# Reading the interface between a minibinder and dUTP diphosphatase

A tyrosine on a loop is the lone aromatic residue in this site on dUTP diphosphatase, the enzyme that hydrolyzes dUTP to dUMP. The rest of the site mixes hydrophobic strand residues with prolines, a methionine and charged side chains. The binder is a helical protein of 70 residues.

Target sequence: MRPQRQYHNDAGFDLSTKMPVLIYPGEVIYVATGYYPDKHDIPDGSVGLVFARSSLSKKGLLLANSVGVIDAGYEGEVLVPLWNMSKDTPVVLEEHERIAQIVIVKLEGTSALYAQPPVQAGERGKGGFGSTGKVN

Starting binder: MSKFEEYRRRFIKVLDQAYMEHILLLLRGEADDDSPFTPEQIEAAEARFEYFISTPEGQRALRRYLGLDD

Co-folded model of the target and the binder:
Amino acid sequence: MRPQRQYHNDAGFDLSTKMPVLIYPGEVIYVATGYYPDKHDIPDGSVGLVFARSSLSKKGLLLANSVGVIDAGYEGEVLVPLWNMSKDTPVVLEEHERIAQIVIVKLEGTSALYAQPPVQAGERGKGGFGSTGKVN
Amino acid sequence: MSKFEEYRRRFIKVLDQAYMEHILLLLRGEADDDSPFTPEQIEAAEARFEYFISTPEGQRALRRYLGLDD
């Protein structure tokens, strides 16, 4: 599913559930969005930042990773980790329910931090789980 | 036997939310009936789907997902 803006000048593009979801109290569920970025969605020198929508807090849900960081070159599905912070109330999300938004941000390439060589050579690809290429 | 019970009997073969997604795909005819899950995983997974359909929110979500809207 391609993320969409509600209005032309919005910075954020909506991410929605691919299917209905049940989240038990205290549970973290990696919610599938059906969004697989192509190479032009998050260009080199940019990053995708995934933020919660305000509607999540009304349901007792938070992003378990606070803000998702989607590096350029990530080709996997964007997953949104939702934490049900309730002690006793399960949450149901419907198909295509808007849960988050992605904002594409250009990196400040002149930072001295970028002069350091990376620990690994090469590109990230689709290695998301247990790596730094998916929503965190 | 209700339509949901028939589907449950035939198609529940998955665990937790990942398996609930498989069940939802099976109910739409968008997945094959084979399952990589063990019998223990399937038994545990039935509880999540049963809880989901036992709630008004889950029933509504399922009806909308299946295009049944009533």
């Amino acid at each position: 599913m391609r993320p969409q803006r509600q209005y032309h000048n919005d910075a954020g593009f909506d991410l929605s559930t691919k299917m209905p979801v049940l989240i038990y109290p205290g549970e973290v569920i990696y919610v599938a969005t059906g969004y697989y970025p192509d190479k032009h969605d998050i260009p080199d020198g940019s990053v995708g930042l995934v933020f919660a929508r305000s509607s999540l807090s009304k349901k007792g849900l938070l992003l378990a990773n606070s803000v998702g960081v989607i590096d350029a070159g990530y080709e996997g599905e964007v997953l949104v980790p939702l934490w049900n912070m309730s002690k006793d109330t399960p949450v149901v999300l419907e198909e295509h329910e808007r849960i988050a938004q992605i904002v594409i941000v250009k990196l400040e390439g002149t930072s001295a931090l970028y002069a350091q060589p990376p620990v690994q050579a090469g590109e990230r690809g689709k290695g998301g789980f247990g790596s730094t290429g998916k929503v965190n | 036997m209700s339509k949901f019970e028939e589907y449950r009997r035939r198609f529940i073969k998955v665990l937790d939310q990942a398996y609930m997604e498989h069940i939802l795909l099976l109910l739409r005819g968008e997945a094959d009936d084979d399952s990589p899950f063990t019998p223990e995983q399937i038994e545990a997974a039935e509880a999540r789907f049963e809880y989901f359909i036992s709630t008004p929110e889950g029933q509504r979500a399922l009806r909308r997902y299946l295009g049944l809207d009533d």

All structures and binding outcomes here are computed predictions, not measurements. Each design is compared with the parent sequence, meaning the best one so far.

## 1. R28H

Binder Arg28, on helix 2, forms a salt bridge with target Glu95. How does histidine fare in its place?

Result: The design ranks worse. The model cannot place it with confidence. Histidine is shorter and mostly uncharged, so it probably cannot maintain the bridge.

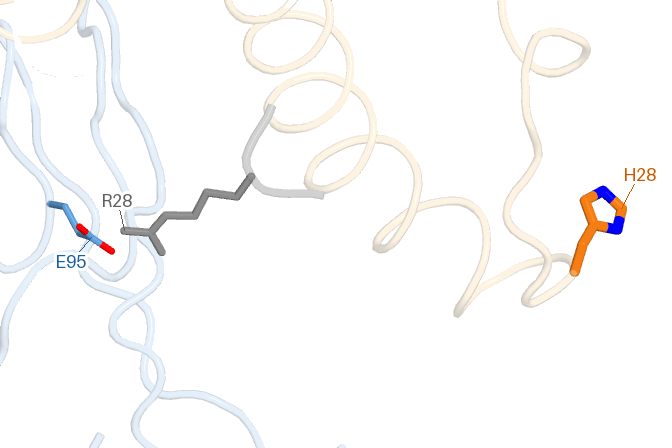
R28H laid onto the parent's pose near target Glu95, with the old side chain gray, the new one orange and the target blue. In every panel, a dashed line is a polar contact in that particular model; the discussion ignores those that don't recur across predictions.

## 2. L15N

Binder Leu15 sits in a loop without lasting target contact. What does asparagine do here?

Result: Predicted affinity increases, and L15N is carried forward. Asn15 makes no steady contact either, and binder Met20 leaves target Leu22. The contacts do not explain the gain.

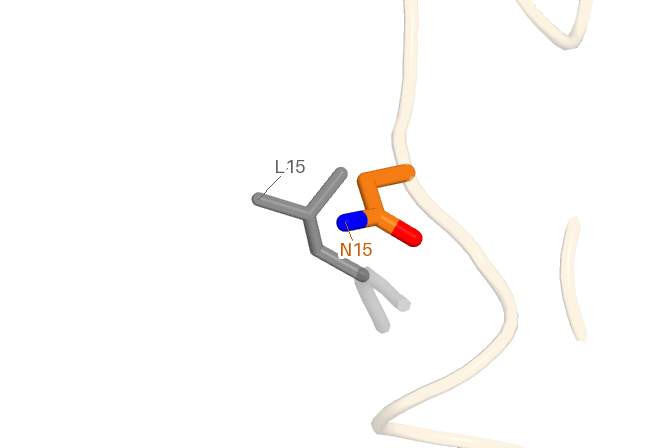
L15N, with the old binder laid onto the new pose and no target residue near enough to draw.

## 3. E21D+L24M

On binder helix 2, Glu21 touches target Met19, while Leu24 rests against target Met19 and Pro20. What follows from a shorter acid and a more flexible hydrophobic residue?

Result: The ranking is about the same, and the parent sequence stays. Both new residues keep the old contacts, which suggests some tolerance for similar chemistry.

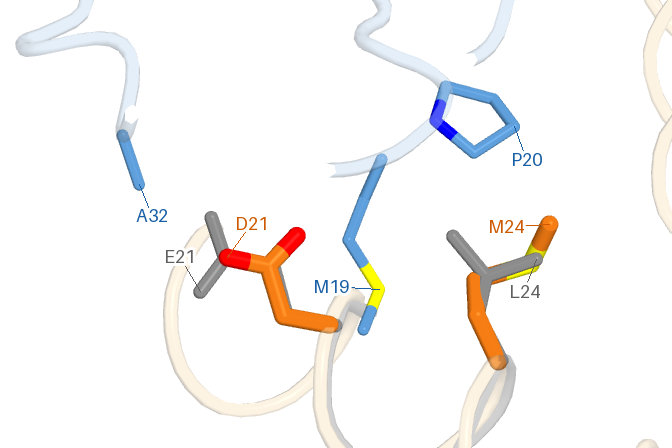
E21D+L24M beside target Met19, Pro20 and Ala32.

## 4. Y65F

Binder Tyr65, on helix 4, lies against target Pro20 and Glu95. What happens without its hydroxyl?

Result: Predicted binding is essentially unchanged, so the change is not kept. Phe65 retains both partners and adds target Met19, while binder Gln17 gains a hydrogen bond to the backbone of target Leu22. The ring alone seems sufficient.

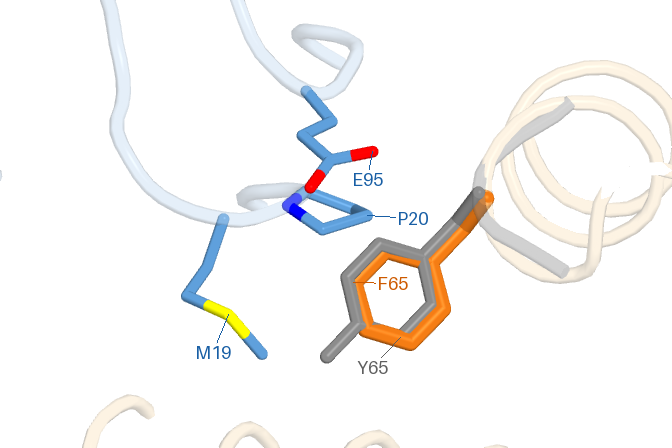
Y65F with target Met19, Pro20 and Glu95.

## 5. R48W

Binder Arg48, on helix 3, hydrogen-bonds to the target's Leu22 backbone, leans on its Tyr24 and forms a salt bridge with its Glu27. How does tryptophan compare?

Result: Predicted binding is far weaker. No reliable pose emerges. A rigid, neutral indole probably cannot reproduce arginine's combination of reach, charge and hydrogen bonding.

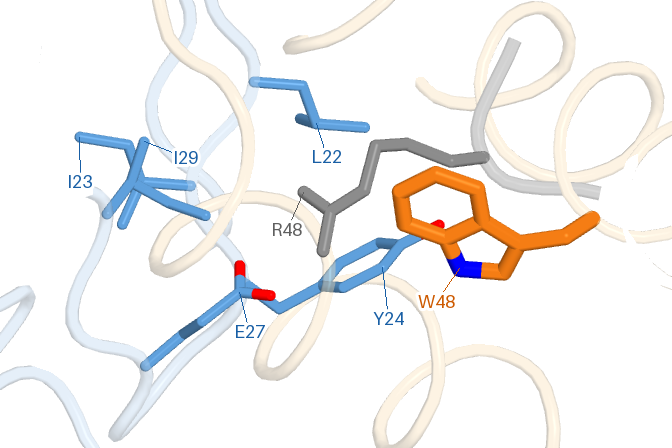
R48W laid onto the parent's pose, with target Leu22, Ile23, Tyr24, Glu27 and Ile29.

## 6. A18P

Binder Ala18, on helix 2, has no steady partner on the target. What is the effect of proline?

Result: The design ranks far better and becomes the parent sequence. Pro18 makes no steady contact itself, but binder Phe4 now meets target Tyr24 and Pro90, and binder Glu21 forms a salt bridge with target Lys18. Binder Asp16 no longer sits near the like charge of target Glu27, while binder Leu24 loses target Pro20. Proline restricts the backbone and may thereby position other residues more favorably.

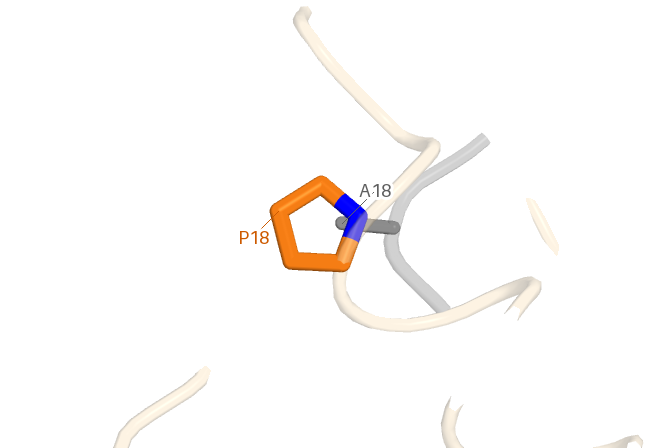
A18P, with no target residue close enough to show.

## 7. L26K+E57V

Binder Leu26, on helix 2, has no stable target contact, and binder Glu57, on helix 4, touches target Val92. What if one gains a charge and the other loses one?

Result: Predicted affinity decreases sharply. Val57 touches target Val92 and Glu94, while Lys26 has no steady partner. The pose shifts: binder Tyr7, Arg10 and Val14 meet target Met19, and binder Phe4 leaves target Tyr24, Pro25 and Pro90. This rearrangement may explain the drop, but neither change is isolated.

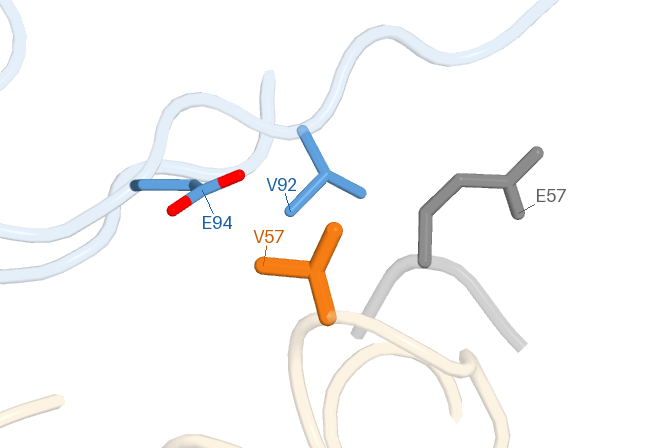
E57V beside target Val92 and Glu94.

## 8. Y7F

Binder Tyr7, on helix 1, rests against target Tyr24. How does phenylalanine fare?

Result: By the model, this design is less likely to bind. In a shifted pose, Phe7 lies against target Met19 and Pro20, and binder Phe4 loses target Tyr24, Pro25 and Pro90. The hydroxyl may favor the parent's placement of helix 1.

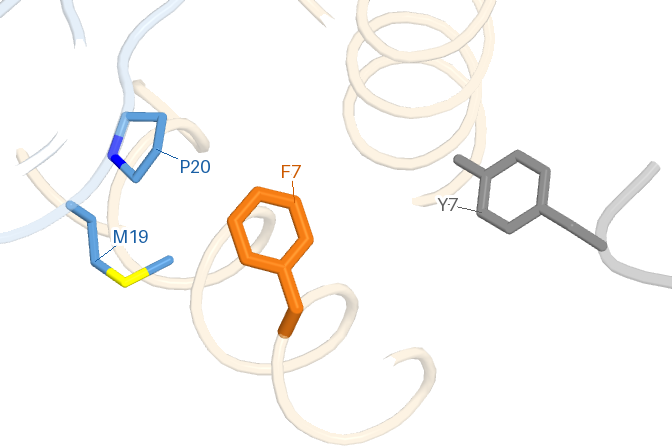
Y7F near target Met19 and Pro20, with the old binder laid onto the new pose.

## 9. F11P+T55L

In the binder's loops, Phe11 has no lasting target contact and Thr55 only grazes target Val92. What do proline and leucine do together?

Result: Predicted binding is stronger, and both changes join the parent sequence. Leu55 settles against target Pro90, and binder Arg48 gains a backbone hydrogen bond with target Tyr24. Pro11 has no steady contact. Leucine plausibly suits the nonpolar ring of Pro90, and Pro11 may stiffen its loop, but their contributions cannot be separated.

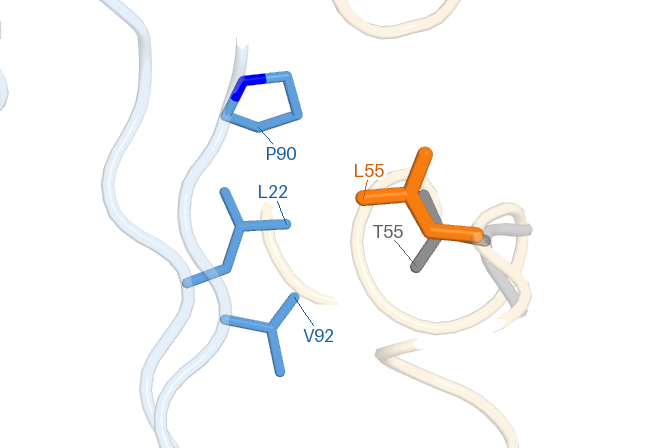
T55L with target Leu22, Pro90 and Val92.

## 10. Q17D+Y51Q

Binder Gln17, on helix 2, touches target Ile29, and binder Tyr51, on helix 3, spans target Leu22, Tyr24 and Pro90. How do aspartate and glutamine compare?

Result: This design is far inferior by the score. Asp17 loses Ile29, which binder Asn15 now touches, and Gln51 keeps only Leu22 and Tyr24. Binder Arg48 also loses its backbone hydrogen bond with target Tyr24. Smaller, more polar residues may cover this surface poorly, though either change could be responsible.

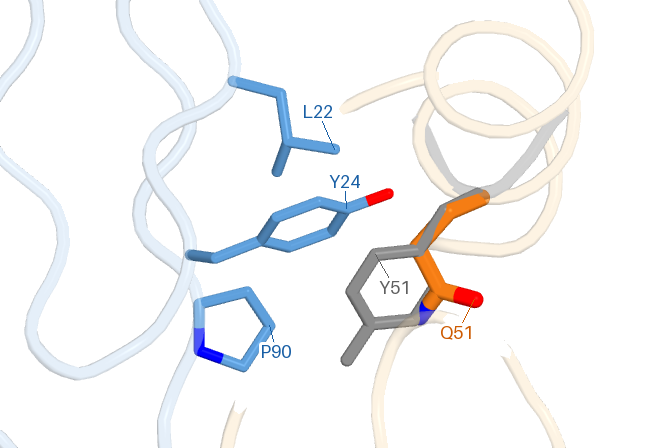
Y51Q with target Leu22, Tyr24 and Pro90.

## 11. R28V

Binder Arg28 still pairs with target Glu95. What happens with a small, branched valine?

Result: The design ranks far worse. Val28 has no steady contact, and the missing salt bridge is a likely cause. Binder Gln17 also moves from target Ile29 to Val21, while binder Arg48 loses its packing against target Leu22 and its backbone hydrogen bond with target Tyr24.

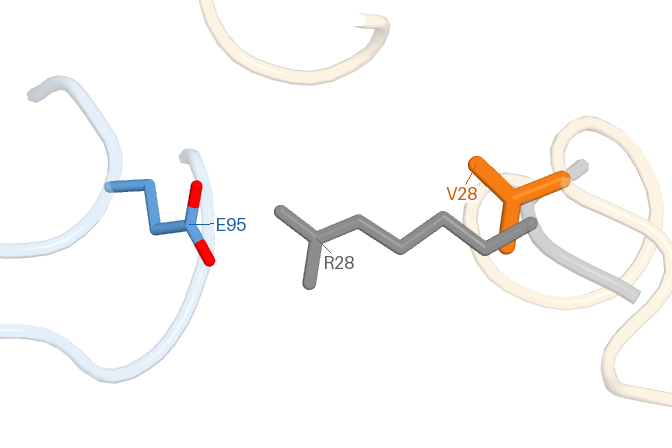
R28V near target Glu95.

## 12. R28E+Y51I

Binder Arg28 bridges to target Glu95, and binder Tyr51 covers target Leu22, Tyr24 and Pro90. What comes of reversing the charge and replacing the ring with isoleucine?

Result: Predicted affinity decreases. Glu28 finds no steady partner, and Ile51 keeps Leu22 and Tyr24 but misses Pro90. An acid cannot replace the bridge to Glu95, which fits the other losses at position 28, although Y51I may also influence the outcome.

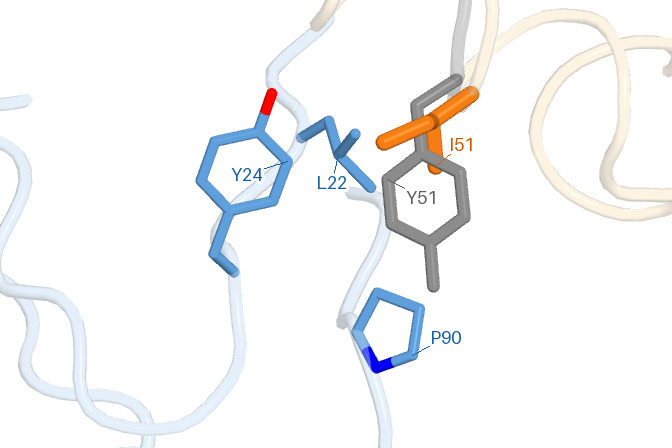
Y51I with target Leu22, Tyr24 and Pro90.

## 13. F4W+E57R

Binder Phe4, on helix 1, now only brushes target Pro25, while binder Glu57 touches target Val92. How do a larger ring and an opposite charge fare?

Result: Predicted affinity holds about level, and neither change is kept. Trp4 lies against target Tyr24 and Pro25, and Arg57 retains Val92. That last contact probably uses the side chain's carbon stem, which both glutamate and arginine offer.

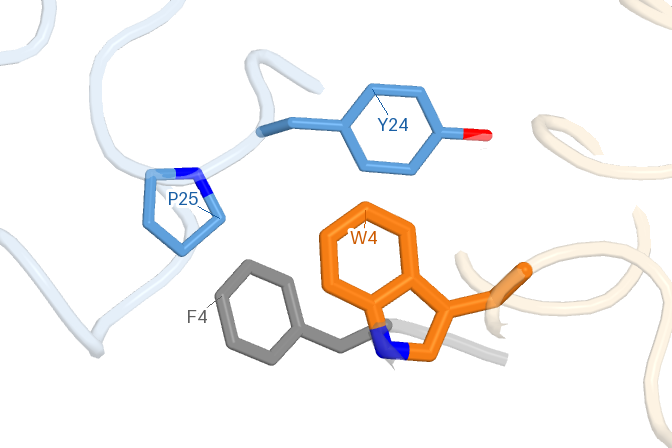
F4W near target Tyr24 and Pro25, with the old binder laid onto the new pose.

## 14. A47M

Binder Ala47, on helix 3, makes glancing contact with target Tyr24. What does a longer, nonpolar methionine do?

Result: The design roughly ties with the parent sequence, which stays. Met47 also just skims Tyr24, so the added length apparently finds little to grip.

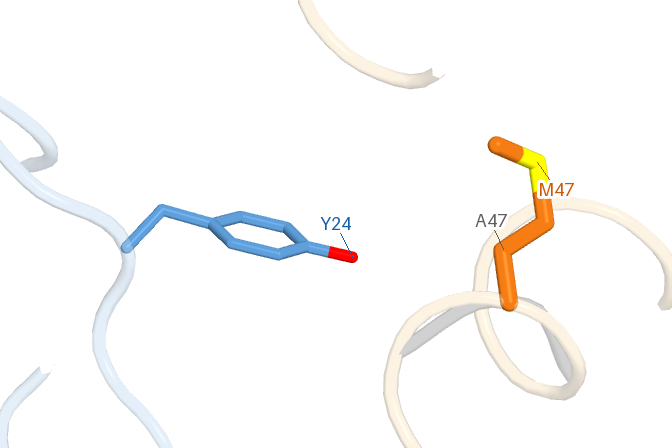
A47M beside target Tyr24.

## 15. A47E

What if the same binder Ala47, at the fringe of target Tyr24, becomes glutamate?

Result: Predicted binding is weaker. Glu47 still only grazes Tyr24, and binder Glu21 loses its salt bridge with target Lys18. Since methionine is tolerated, charge is a likelier cause than size, perhaps because the site already carries several acids.

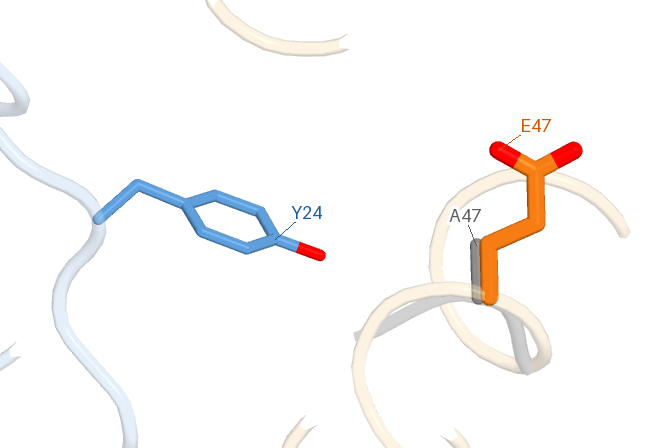
A47E beside target Tyr24.

## 16. L24M+L25M

On binder helix 2, Leu24 contacts target Met19 and Pro20, and Leu25 contacts target Met19. How do two methionines compare?

Result: The design ranks about the same and is not carried forward. Met24 keeps both contacts, while Met25 only brushes Met19. This patch seems to accept more than one hydrophobic shape.

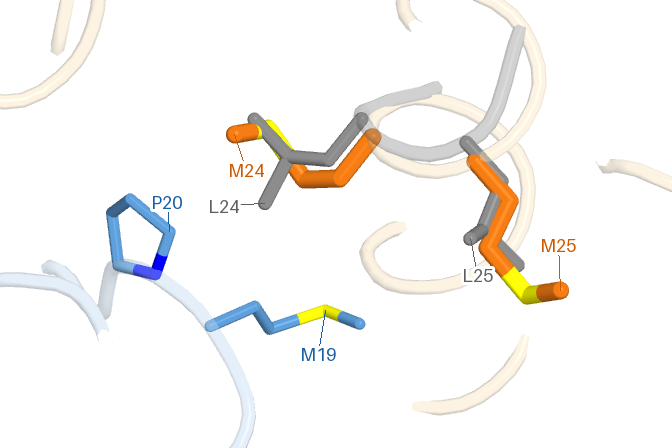
L24M+L25M with target Met19 and Pro20.

## 17. L24M+R64N

Binder Leu24 sits against target Met19 and Pro20. Binder Arg64, on helix 4, lies along target Glu94 and forms a salt bridge with it. What do methionine and asparagine do here?

Result: By the model, binding is about as likely as before, and the parent sequence stays. Met24 preserves its contacts, Asn64 hydrogen-bonds to Glu94, and binder Ala61 loses touch with Glu94. The hydrogen bond may compensate for the salt bridge.

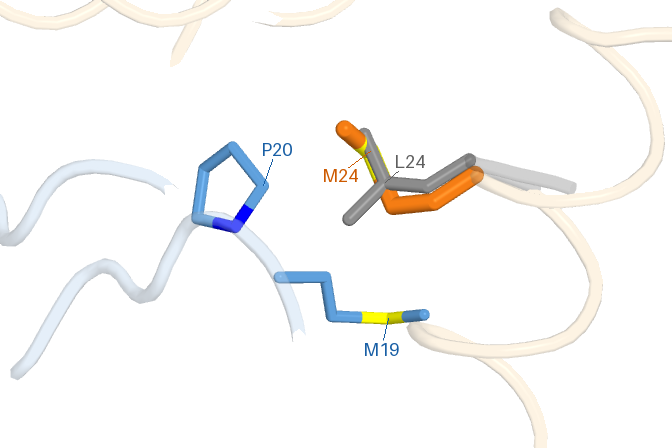
L24M with target Met19 and Pro20.

## 18. Y51R

Binder Tyr51 reaches target Leu22, Tyr24 and Pro90. How does arginine fare in its place?

Result: The ranking is essentially unchanged, and tyrosine is retained. Arg51 touches Leu22 and Tyr24 but not Pro90, and binder Tyr7 loses target Tyr24. Arginine's long stem and flat tip may stand in for the ring. Losing Pro90 alone is therefore unlikely to explain designs 10 and 12.

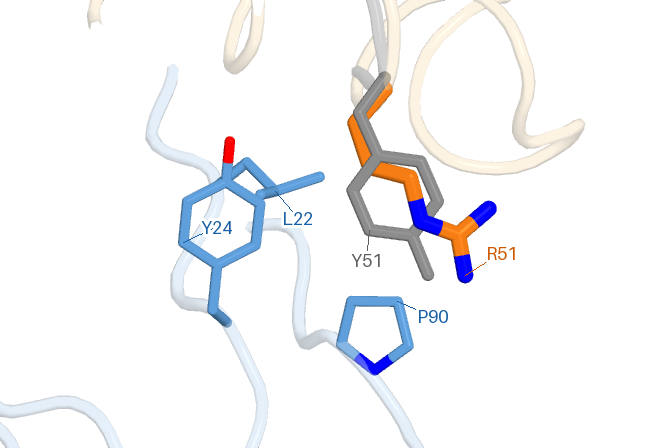
Y51R with target Leu22, Tyr24 and Pro90.

## What this target wants from a binder

The best overall is design 9, which carries F11P+L15N+A18P+T55L. It ranks far better than the start, and its interface is predicted with confidence.

Final binder: MSKFEEYRRRPIKVNDQPYMEHILLLLRGEADDDSPFTPEQIEAAEARFEYFISLPEGQRALRRYLGLDD

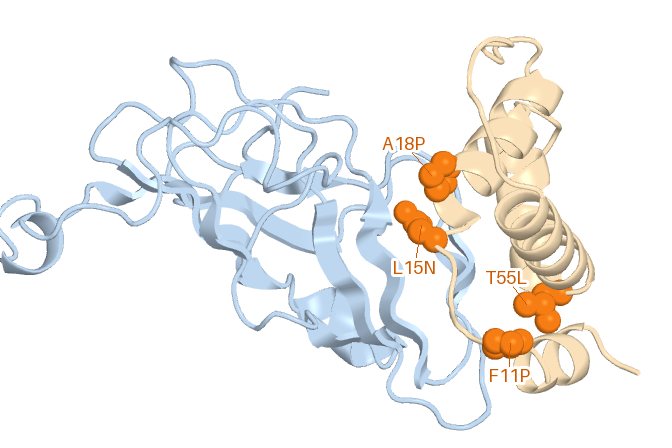
The final complex, with the target pale blue, the binder pale orange and side chains that differ from the start as orange spheres.

The predictions favor arginine at binder positions 28 and 48. The first pairs with target Glu95, and the second engages target Leu22, Tyr24 and Glu27. Near target Glu94, binder position 64 appears to accept a neutral hydrogen-bond donor as well.

Nonpolar contacts carry much of the remaining modelled interface. Around target Met19 and Pro20, leucine or methionine serves at binder positions 24 and 25, and an aromatic ring at 65. Binder position 51 accepts tyrosine or arginine against target Leu22 and Tyr24. Binder Phe52, never varied, covers target Pro20, Leu22 and Val92.

The predictions also favor binder Asn15 and especially Pro18, neither of which steadily touches the target, along with the pair Pro11 and Leu55. They disfavor the tested replacements of binder Arg28 and Arg48, removing the hydroxyl of binder Tyr7, placing glutamate at position 47, and the combinations L26K+E57V and Q17D+Y51Q.